# Side-chain replacements in an antibody Fv against an aminotransferase class III-fold enzyme

The target is an aminotransferase class III-fold pyridoxal phosphate-dependent enzyme from Gammaproteobacteria.

Target sequence, possibly a single domain: ANIKRIEQQLSQYLTPLSQLDYVADVRVLGAIGVVELTFNVDMKTLQQQFVDRGIWIRPFGKLVYVMPPYVITQQKLSDLLEQLVDVVKTLQGAH

Starting Fv, with VH and VL each numbered sequentially: VH: QVQLQQPGSELVRPGASVKLSCKASGYTIINLLIHWVKQRPGQGLEWIGNIKPIKDKTNYNEKFKRKATLTVDTSSNTAYMELSSLTSEDSAVYFCTVLSRDYWGQGTSVTVSS VL: DVVMTQTPLSLPVSLGDQASISCRSSQSFLESYALSFFHWYLQKPGQSPKLLIYKASELASGVPDRFSGSGSGTDFTLKISRVEAEDLGVYFCSQSLKNPITFGGGTKLEIK

The two are predicted to dock like this:
Amino acid sequence: ANIKRIEQQLSQYLTPLSQLDYVADVRVLGAIGVVELTFNVDMKTLQQQFVDRGIWIRPFGKLVYVMPPYVITQQKLSDLLEQLVDVVKTLQGAH
Amino acid sequence: QVQLQQPGSELVRPGASVKLSCKASGYTIINLLIHWVKQRPGQGLEWIGNIKPIKDKTNYNEKFKRKATLTVDTSSNTAYMELSSLTSEDSAVYFCTVLSRDYWGQGTSVTVSS
Amino acid sequence: DVVMTQTPLSLPVSLGDQASISCRSSQSFLESYALSFFHWYLQKPGQSPKLLIYKASELASGVPDRFSGSGSGTDFTLKISRVEAEDLGVYFCSQSLKNPITFGGGTKLEIK
């Protein structure tokens, strides 16, 4: 039940990012979301942009993983995902 | 500077097919998301679909799924849209565009005439 | 599909008039992230559409400050404080939050 809610929230917030040309793909499986970019992601630059809970956002090469704990509330996950969407949209100017 | 170059017009007969080109310059097309948009004379804009060559993914508006086929030739840096089984309803200007960057081709005016 | 309903469809004006164009969406854009996918375009006669306002209220590069955008939720407004000849054309609202991408039906700003 929690995994399905998390999966639905990940899909809702991340899928629109596929409309960005520098986002190569978006994949969601269970409580794991992946945003694949067309360029490598600087871990320090990305994580420093989050106000809170940035440790659940892990860049790895071109991939940006979102791996919230299963106990995360709906509101806290929404807050995290809104920040992630904003951060990803700021990357356009760099590439 | 990025440009999307489209031919100006195409005159075609009903029932035929036409393949419209959209040549990108200033950027490699493999890293772009190319959208196609239809505009009938004096009317609004309809999104046909898009193609993201880096992952070989296409998305179609259901209304156009059996009408349009989107492809990209990365070696020529050119996107294509083929329109099949043309009718008078297909007479329109067709734009290619990278919406996220506000790059638009000049549009190709397709006229389907018996 | 997300339906974008523009009013009016035709807006005759005199130069120097104020103008106001409305767009109503069947999809709510209350959250900040969703507004990033709401846009206004201007298509001048014989030209391609060009981005005018993004994120519902942010002016695109080179757009004069007589243009403004506002709104959230389902109701959005574009205003021109003093219409000039270069502003004539067709205005479209647009959403790219959900596929298929959809546009409003357009508002033609034209001389009386």

All structures and effects described here are computed predictions, unconfirmed by experiment.

## Design 1: VH Y27S

The starting Fv is our template, and Y27S replaces VH Tyr27, a CDR-H1 residue that only grazes target His95. In the computational screen, this is predicted to leave binding essentially unchanged.

Serine makes no lasting contact with the target, which suggests that the ring contributes little here. The template keeps tyrosine.

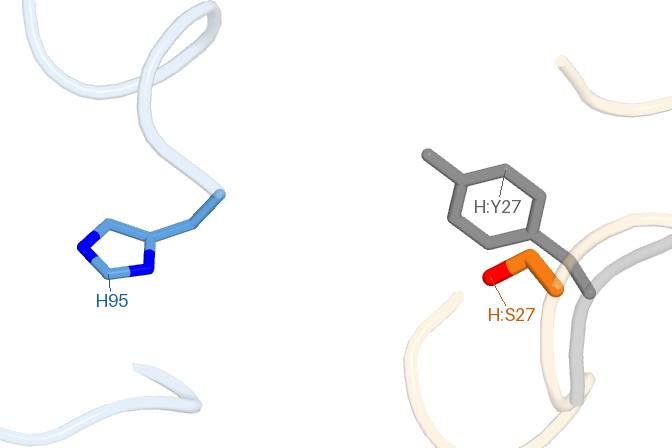
VH Y27S near target His95, with the old side chain in gray, the new one in orange and the target residue in blue. In every panel, a dashed line is a polar contact in that particular model; the description keeps to bonds found in a majority of the models.

## Design 2: VH K55R

VH Lys55, in CDR-H2, lies against target Ala24 and Asp25 and forms a salt bridge with target Glu36, close to the like charge of target Arg27. The K55R variant brings no real gain or loss in predicted binding.

Arginine repeats these contacts, while VH Tyr27 picks up a hydrogen bond to the backbone of target His95. Either positive side chain seems to meet the same balance of attraction and repulsion, and lysine stays.

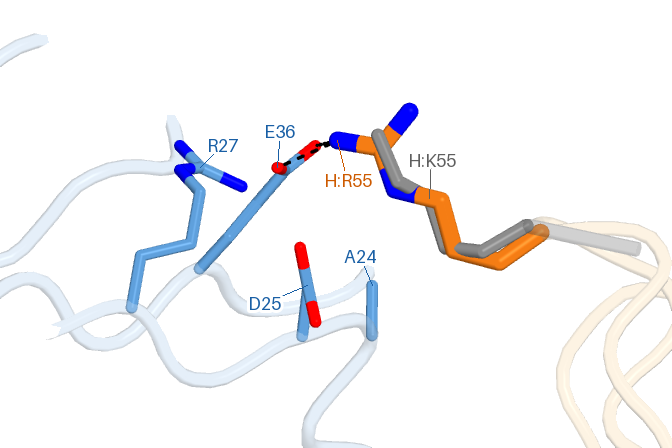
VH K55R with target Ala24, Asp25, Arg27 and Glu36.

## Design 3: VL S96Y

Here we examine S96Y in CDR-L3, where VL Ser96 is just within reach of target Gln19. Modelled binding is enhanced by the replacement, and this design becomes the template.

Tyrosine rests against target Gln19, and a backbone hydrogen bond now links the two residues. The larger side chain probably supplies a packing surface that serine is too small to offer.

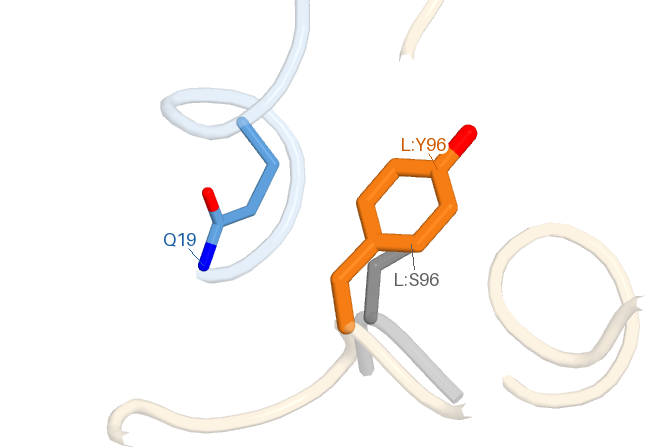
VL S96Y beside target Gln19.

## Design 4: VH L32F

L32F puts an aromatic ring in place of VH Leu32, which brushes target Asp21 from CDR-H1. The screen predicts weaker binding, so the template keeps leucine.

Phenylalanine engages target Asp21 no more closely. Elsewhere, VH Lys52 gains packing against target Val23, but VH Ser100 loses its contact with target Leu20, and VL Tyr33 loses its hydrogen bond and packing with target Gln12. The bulkier ring may shift how the Fv sits, at a cost that reaches the other chain.

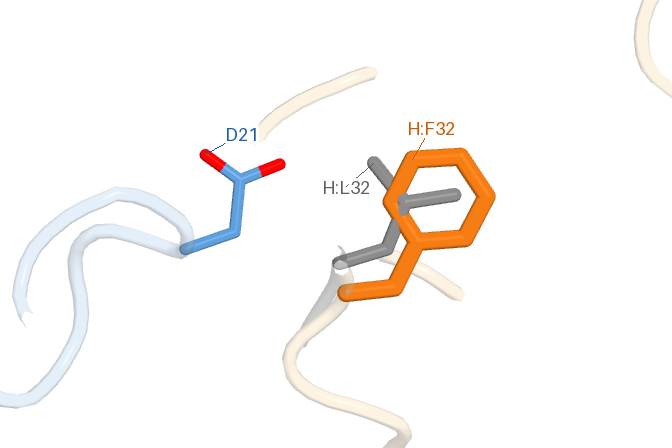
VH L32F near target Asp21.

## Design 5: VH K52R

VH Lys52, in CDR-H2, touches target Ala24 and donates hydrogen bonds to the target backbone at Ser18, Leu20 and Val23. The K52R variant is predicted to bind better and is kept, so the template now carries it alongside VL S96Y.

Arginine retains those bonds, extends them to the backbone of target Asp21 and Ala24, and lies against both residues. VL Ser32 gains a backbone hydrogen bond with target Glu82, while VH Ile54 loses its packing against target Ala24 and VH Lys57 its salt bridge with target Asp25. The likely advantage is that a broad guanidinium group can reach more backbone carbonyls than lysine's amino group can.

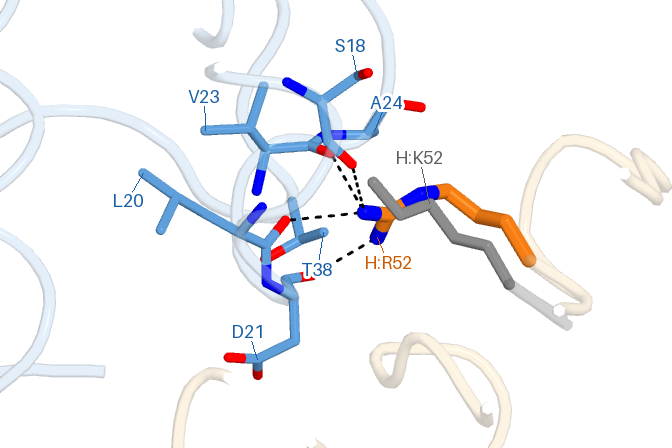
VH K52R among target Ser18, Leu20, Asp21, Val23, Ala24 and Thr38.

## Design 6: VL E31Q

Consider E31Q in CDR-L1, where VL Glu31 hydrogen-bonds to target Tyr13 and sits near target Glu82, another negative charge. Predicted binding is largely unaffected.

Glutamine removes the charge and bonds to target Gln12 as well as Tyr13. The apparent repulsion therefore seems to cost little, and the template retains glutamate.

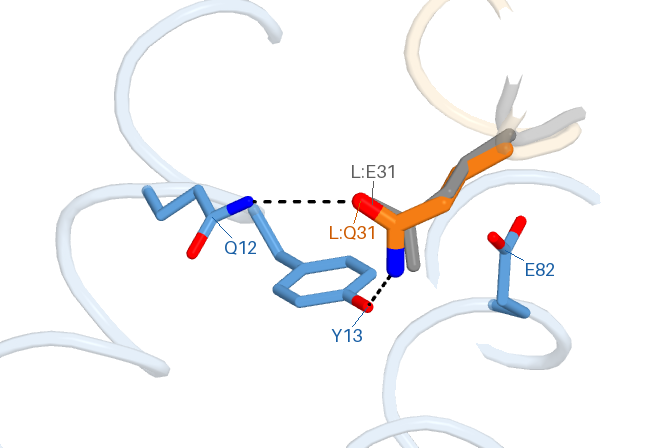
VL E31Q with target Gln12, Tyr13 and Glu82.

## Design 7: VL I101T

I101T places a smaller, polar residue at VL Ile101, which makes glancing contact with target Gln19 from CDR-L3. In the screen, binding is predicted to stay about the same.

Threonine has no stable target partner. VL Ser36 gains a hydrogen bond to target Lys89, and VL Phe37 gains packing against target Gln19 and Leu20, yet these additions bring no evident benefit. The replacement is not carried forward.

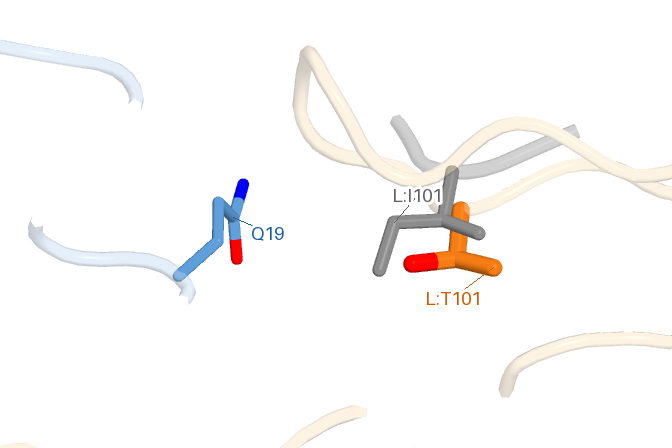
VL I101T near target Gln19.

## Design 8: VL E31G

E31G removes the side chain of VL Glu31, with its hydrogen bond to target Tyr13 and its charge near target Glu82. The variant is computed to bind about as well as the template, which stays in place.

Glycine only skims target Glu82. Since glutamate, glutamine and glycine all fare alike, this side chain probably adds little on balance.

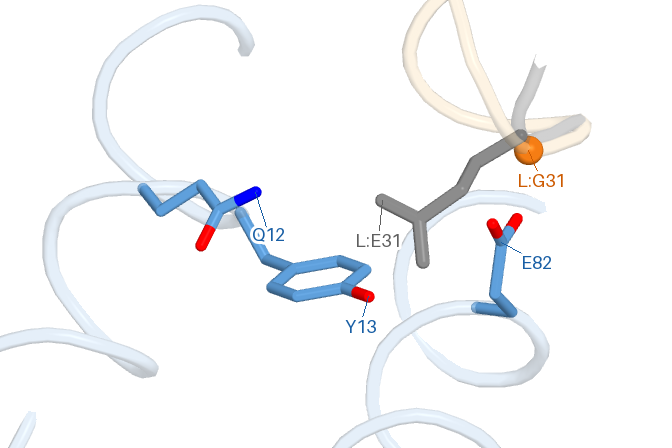
VL E31G with target Gln12, Tyr13 and Glu82.

## Design 9: VL F37Q

Here F37Q is examined at VL Phe37, whose ring in CDR-L1 rests on target Pro16. Predicted binding is greatly diminished, and phenylalanine is retained.

The variant cannot be placed reliably on the target, so its contacts are unknown. Aromatic rings stack well against proline, and a flexible, polar glutamine is probably a poor substitute for that flat, nonpolar face.

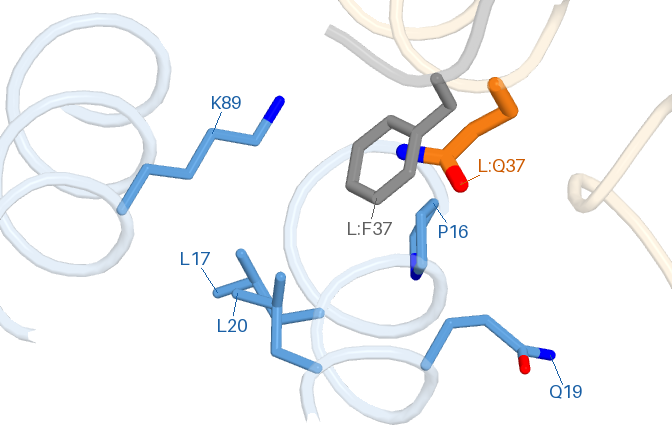
VL F37Q with target Pro16, Leu17, Gln19, Leu20 and Lys89.

## Design 10: VH R101I

R101I replaces VH Arg101 in CDR-H3, which lies against target Asp21, forms a salt bridge with it and hydrogen-bonds to the backbone of target His95. The screen predicts far weaker binding, so arginine stays.

No trustworthy arrangement of the complex emerges. Isoleucine offers neither a charge nor a side-chain hydrogen-bond donor, so a plausible cause is that target Asp21 loses its charged partner.

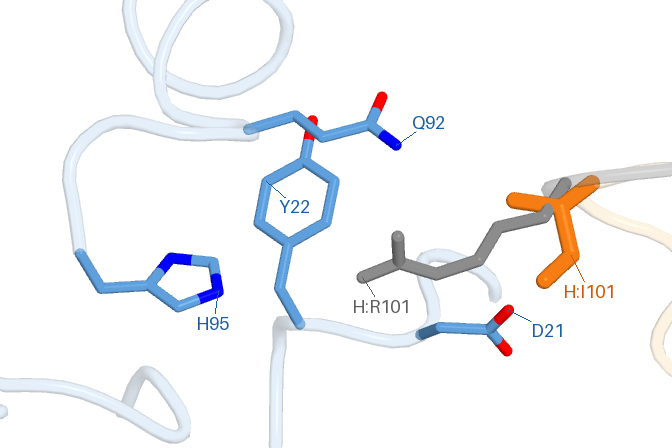
VH R101I with target Asp21, Tyr22, Gln92 and His95.

## Design 11: VH R52F

VH Arg52 bonds to the target backbone at Ser18, Leu20, Asp21, Val23 and Ala24. The R52F variant is expected to bind far worse and is dropped.

Its position on the target is too uncertain to read contacts from. Still, the order of arginine, then lysine, then phenylalanine suggests that this site rewards positively charged hydrogen-bond donors, and that bulk alone cannot stand in for them.

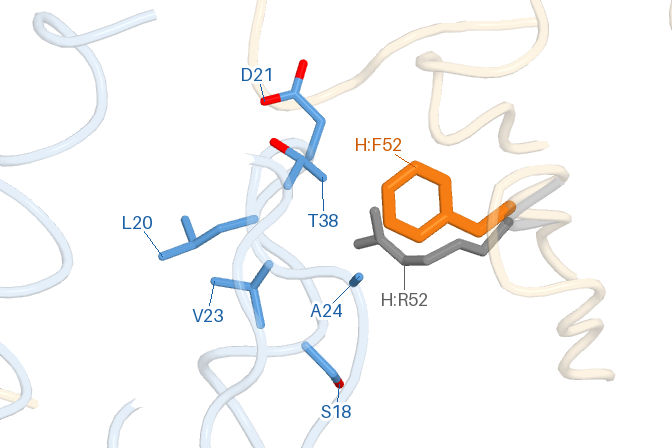
VH R52F among target Ser18, Leu20, Asp21, Val23, Ala24 and Thr38.

## Design 12: VL N99Y

We turn to N99Y in CDR-L3, where VL Asn99 hydrogen-bonds to target Gln19. Modelled binding is sharply reduced, and the template keeps asparagine.

The local contacts do not explain this, because tyrosine still bonds to target Gln19 and adds packing. Farther away, VH Lys57 regains its salt bridge with target Asp25, but VH Ser100 loses contact with target Leu20, and VL Ser32 and Tyr33 lose their backbone hydrogen bonds with target Glu82. Making room for the ring may unseat other loops.

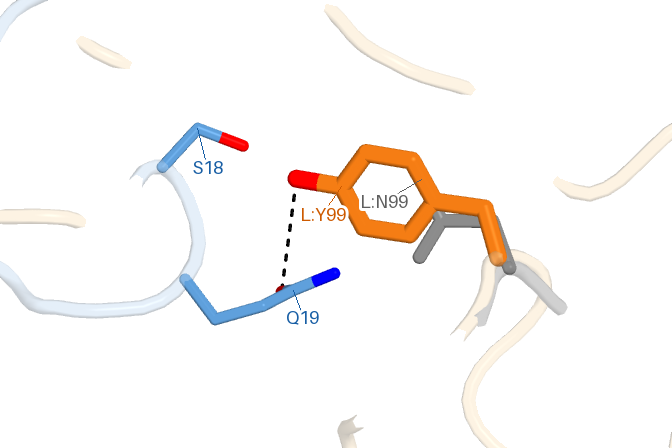
VL N99Y beside target Ser18 and Gln19.

## Design 13: VL S36W

S36W greatly enlarges VL Ser36, a CDR-L1 residue that touches target Lys89. In the screen, it is predicted to make little difference to binding.

Tryptophan spreads over target Val85, Asp86 and Lys89 and hydrogen-bonds to the aspartate. Perhaps the cost of displacing water from this charged helical surface cancels the added contact. Serine remains in the template.

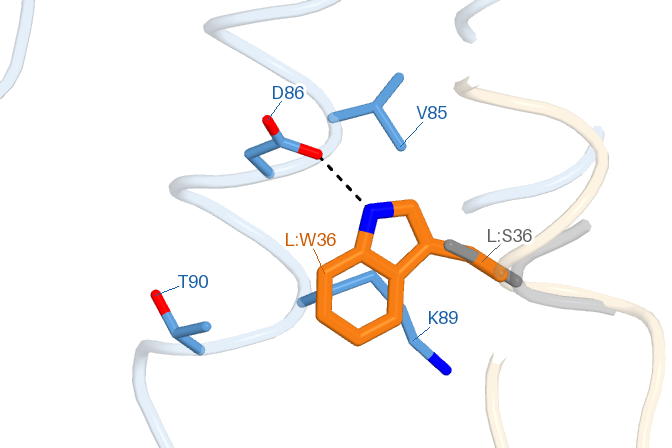
VL S36W with target Val85, Asp86, Lys89 and Thr90.

## Design 14: VH H35K

VH His35, in CDR-H1, scarcely reaches target Gln19. The H35K variant is predicted to bind better, and the replacement joins VH K52R and VL S96Y in the template.

Lysine forms a hydrogen bond to target Gln19, and VH Arg101 gains packing against target Gln92. The longer, more flexible side chain probably carries a donor to an amide that histidine cannot engage well.

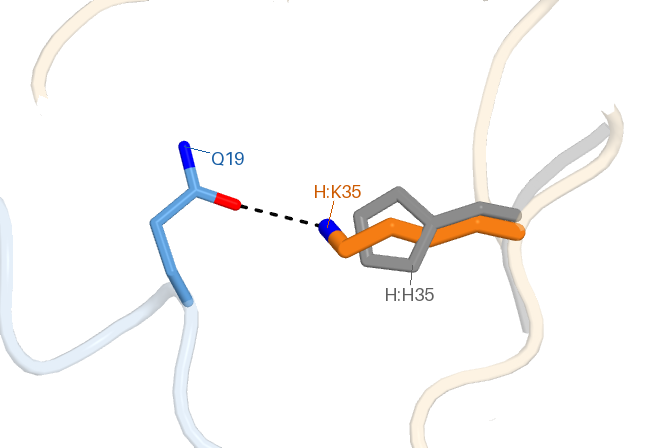
VH H35K beside target Gln19.

## Design 15: VH I54V

Here we examine I54V in CDR-H2, where VH Ile54 makes only faint contact with target Ala24. Computed binding is essentially unaffected.

Valine's contact is just as faint, and VH Arg52 loses its packing against target Asp21 without evident cost. Isoleucine's extra carbon seems unimportant, and the template is left as it is.

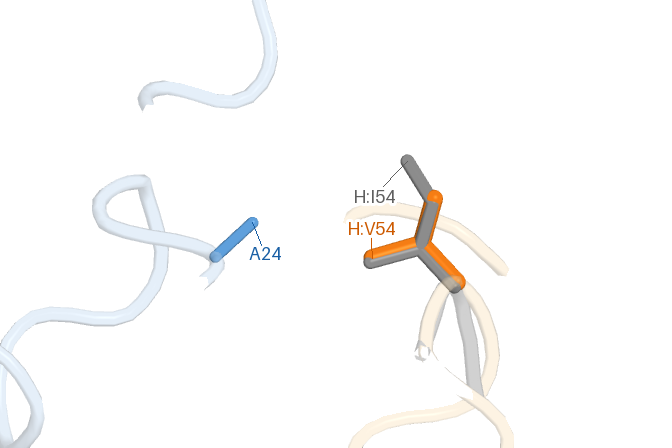
VH I54V near target Ala24.

## Design 16: VL E31Q

E31Q is now made in the template carrying VH H35K, where VL Glu31 hydrogen-bonds to target Gln12 and Tyr13 and remains near target Glu82. The screen predicts about the same binding, and glutamate stays.

Glutamine bonds only to target Tyr13. The replacement adds a bond to target Gln12 in design 6 and loses it here with the same outcome, so that bond probably matters little.

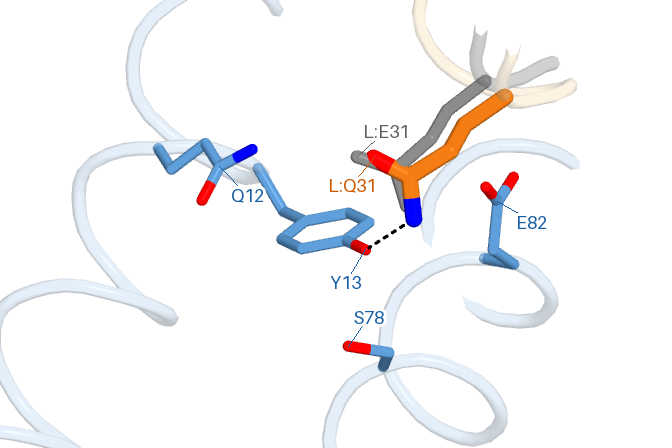
VL E31Q with target Gln12, Tyr13, Ser78 and Glu82.

## The final design: VH H35K/K52R with VL S96Y

The best overall is design 14, which combines VH H35K/K52R with VL S96Y. It is predicted to bind far better than the starting Fv, and its interface is modelled with confidence.

Final sequence: VH: QVQLQQPGSELVRPGASVKLSCKASGYTIINLLIKWVKQRPGQGLEWIGNIRPIKDKTNYNEKFKRKATLTVDTSSNTAYMELSSLTSEDSAVYFCTVLSRDYWGQGTSVTVSS VL: DVVMTQTPLSLPVSLGDQASISCRSSQSFLESYALSFFHWYLQKPGQSPKLLIYKASELASGVPDRFSGSGSGTDFTLKISRVEAEDLGVYFCSQYLKNPITFGGGTKLEIK

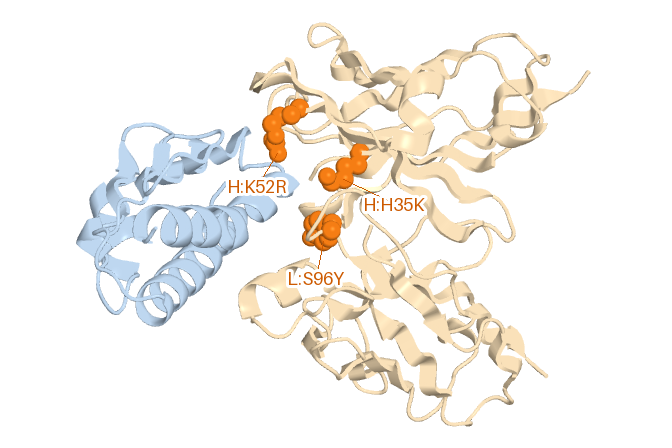
The whole final complex, with the target in pale blue, the Fv in pale orange and the side chains of VH H35K/K52R and VL S96Y as orange spheres.

## What this target wants from a binder

The predictions favor a binder centered on the target stretch from Pro16 to Ala24. Its backbone is best served by arginine at VH 52, and target Asp21 by the positive charge of VH Arg101, supported by hydrogen bonds from VH Ser100. Target Pro16 suits an aromatic ring at VL 37. Around target Gln19, the favored set is a long donor at VH 35, tyrosine at VL 96 and a compact amide at VL 99.

On the flanks, VL Tyr33 lies against target Gln12, Tyr13, Glu82 and Val85, although no replacement tests its importance. Lysine and arginine at VH 55 pair about equally well with target Glu36. VH 27 and 54 and VL 31, 36 and 101 tolerate the replacements tried, without predicted gain.

The predictions disfavor nonpolar replacements for VH Arg52 and Arg101, loss of the ring at VL 37, and added aromatic bulk at VH 32 or VL 99. They reward side chains that engage target Gln19 and the neighboring backbone more fully while the rest of the Fv stays seated.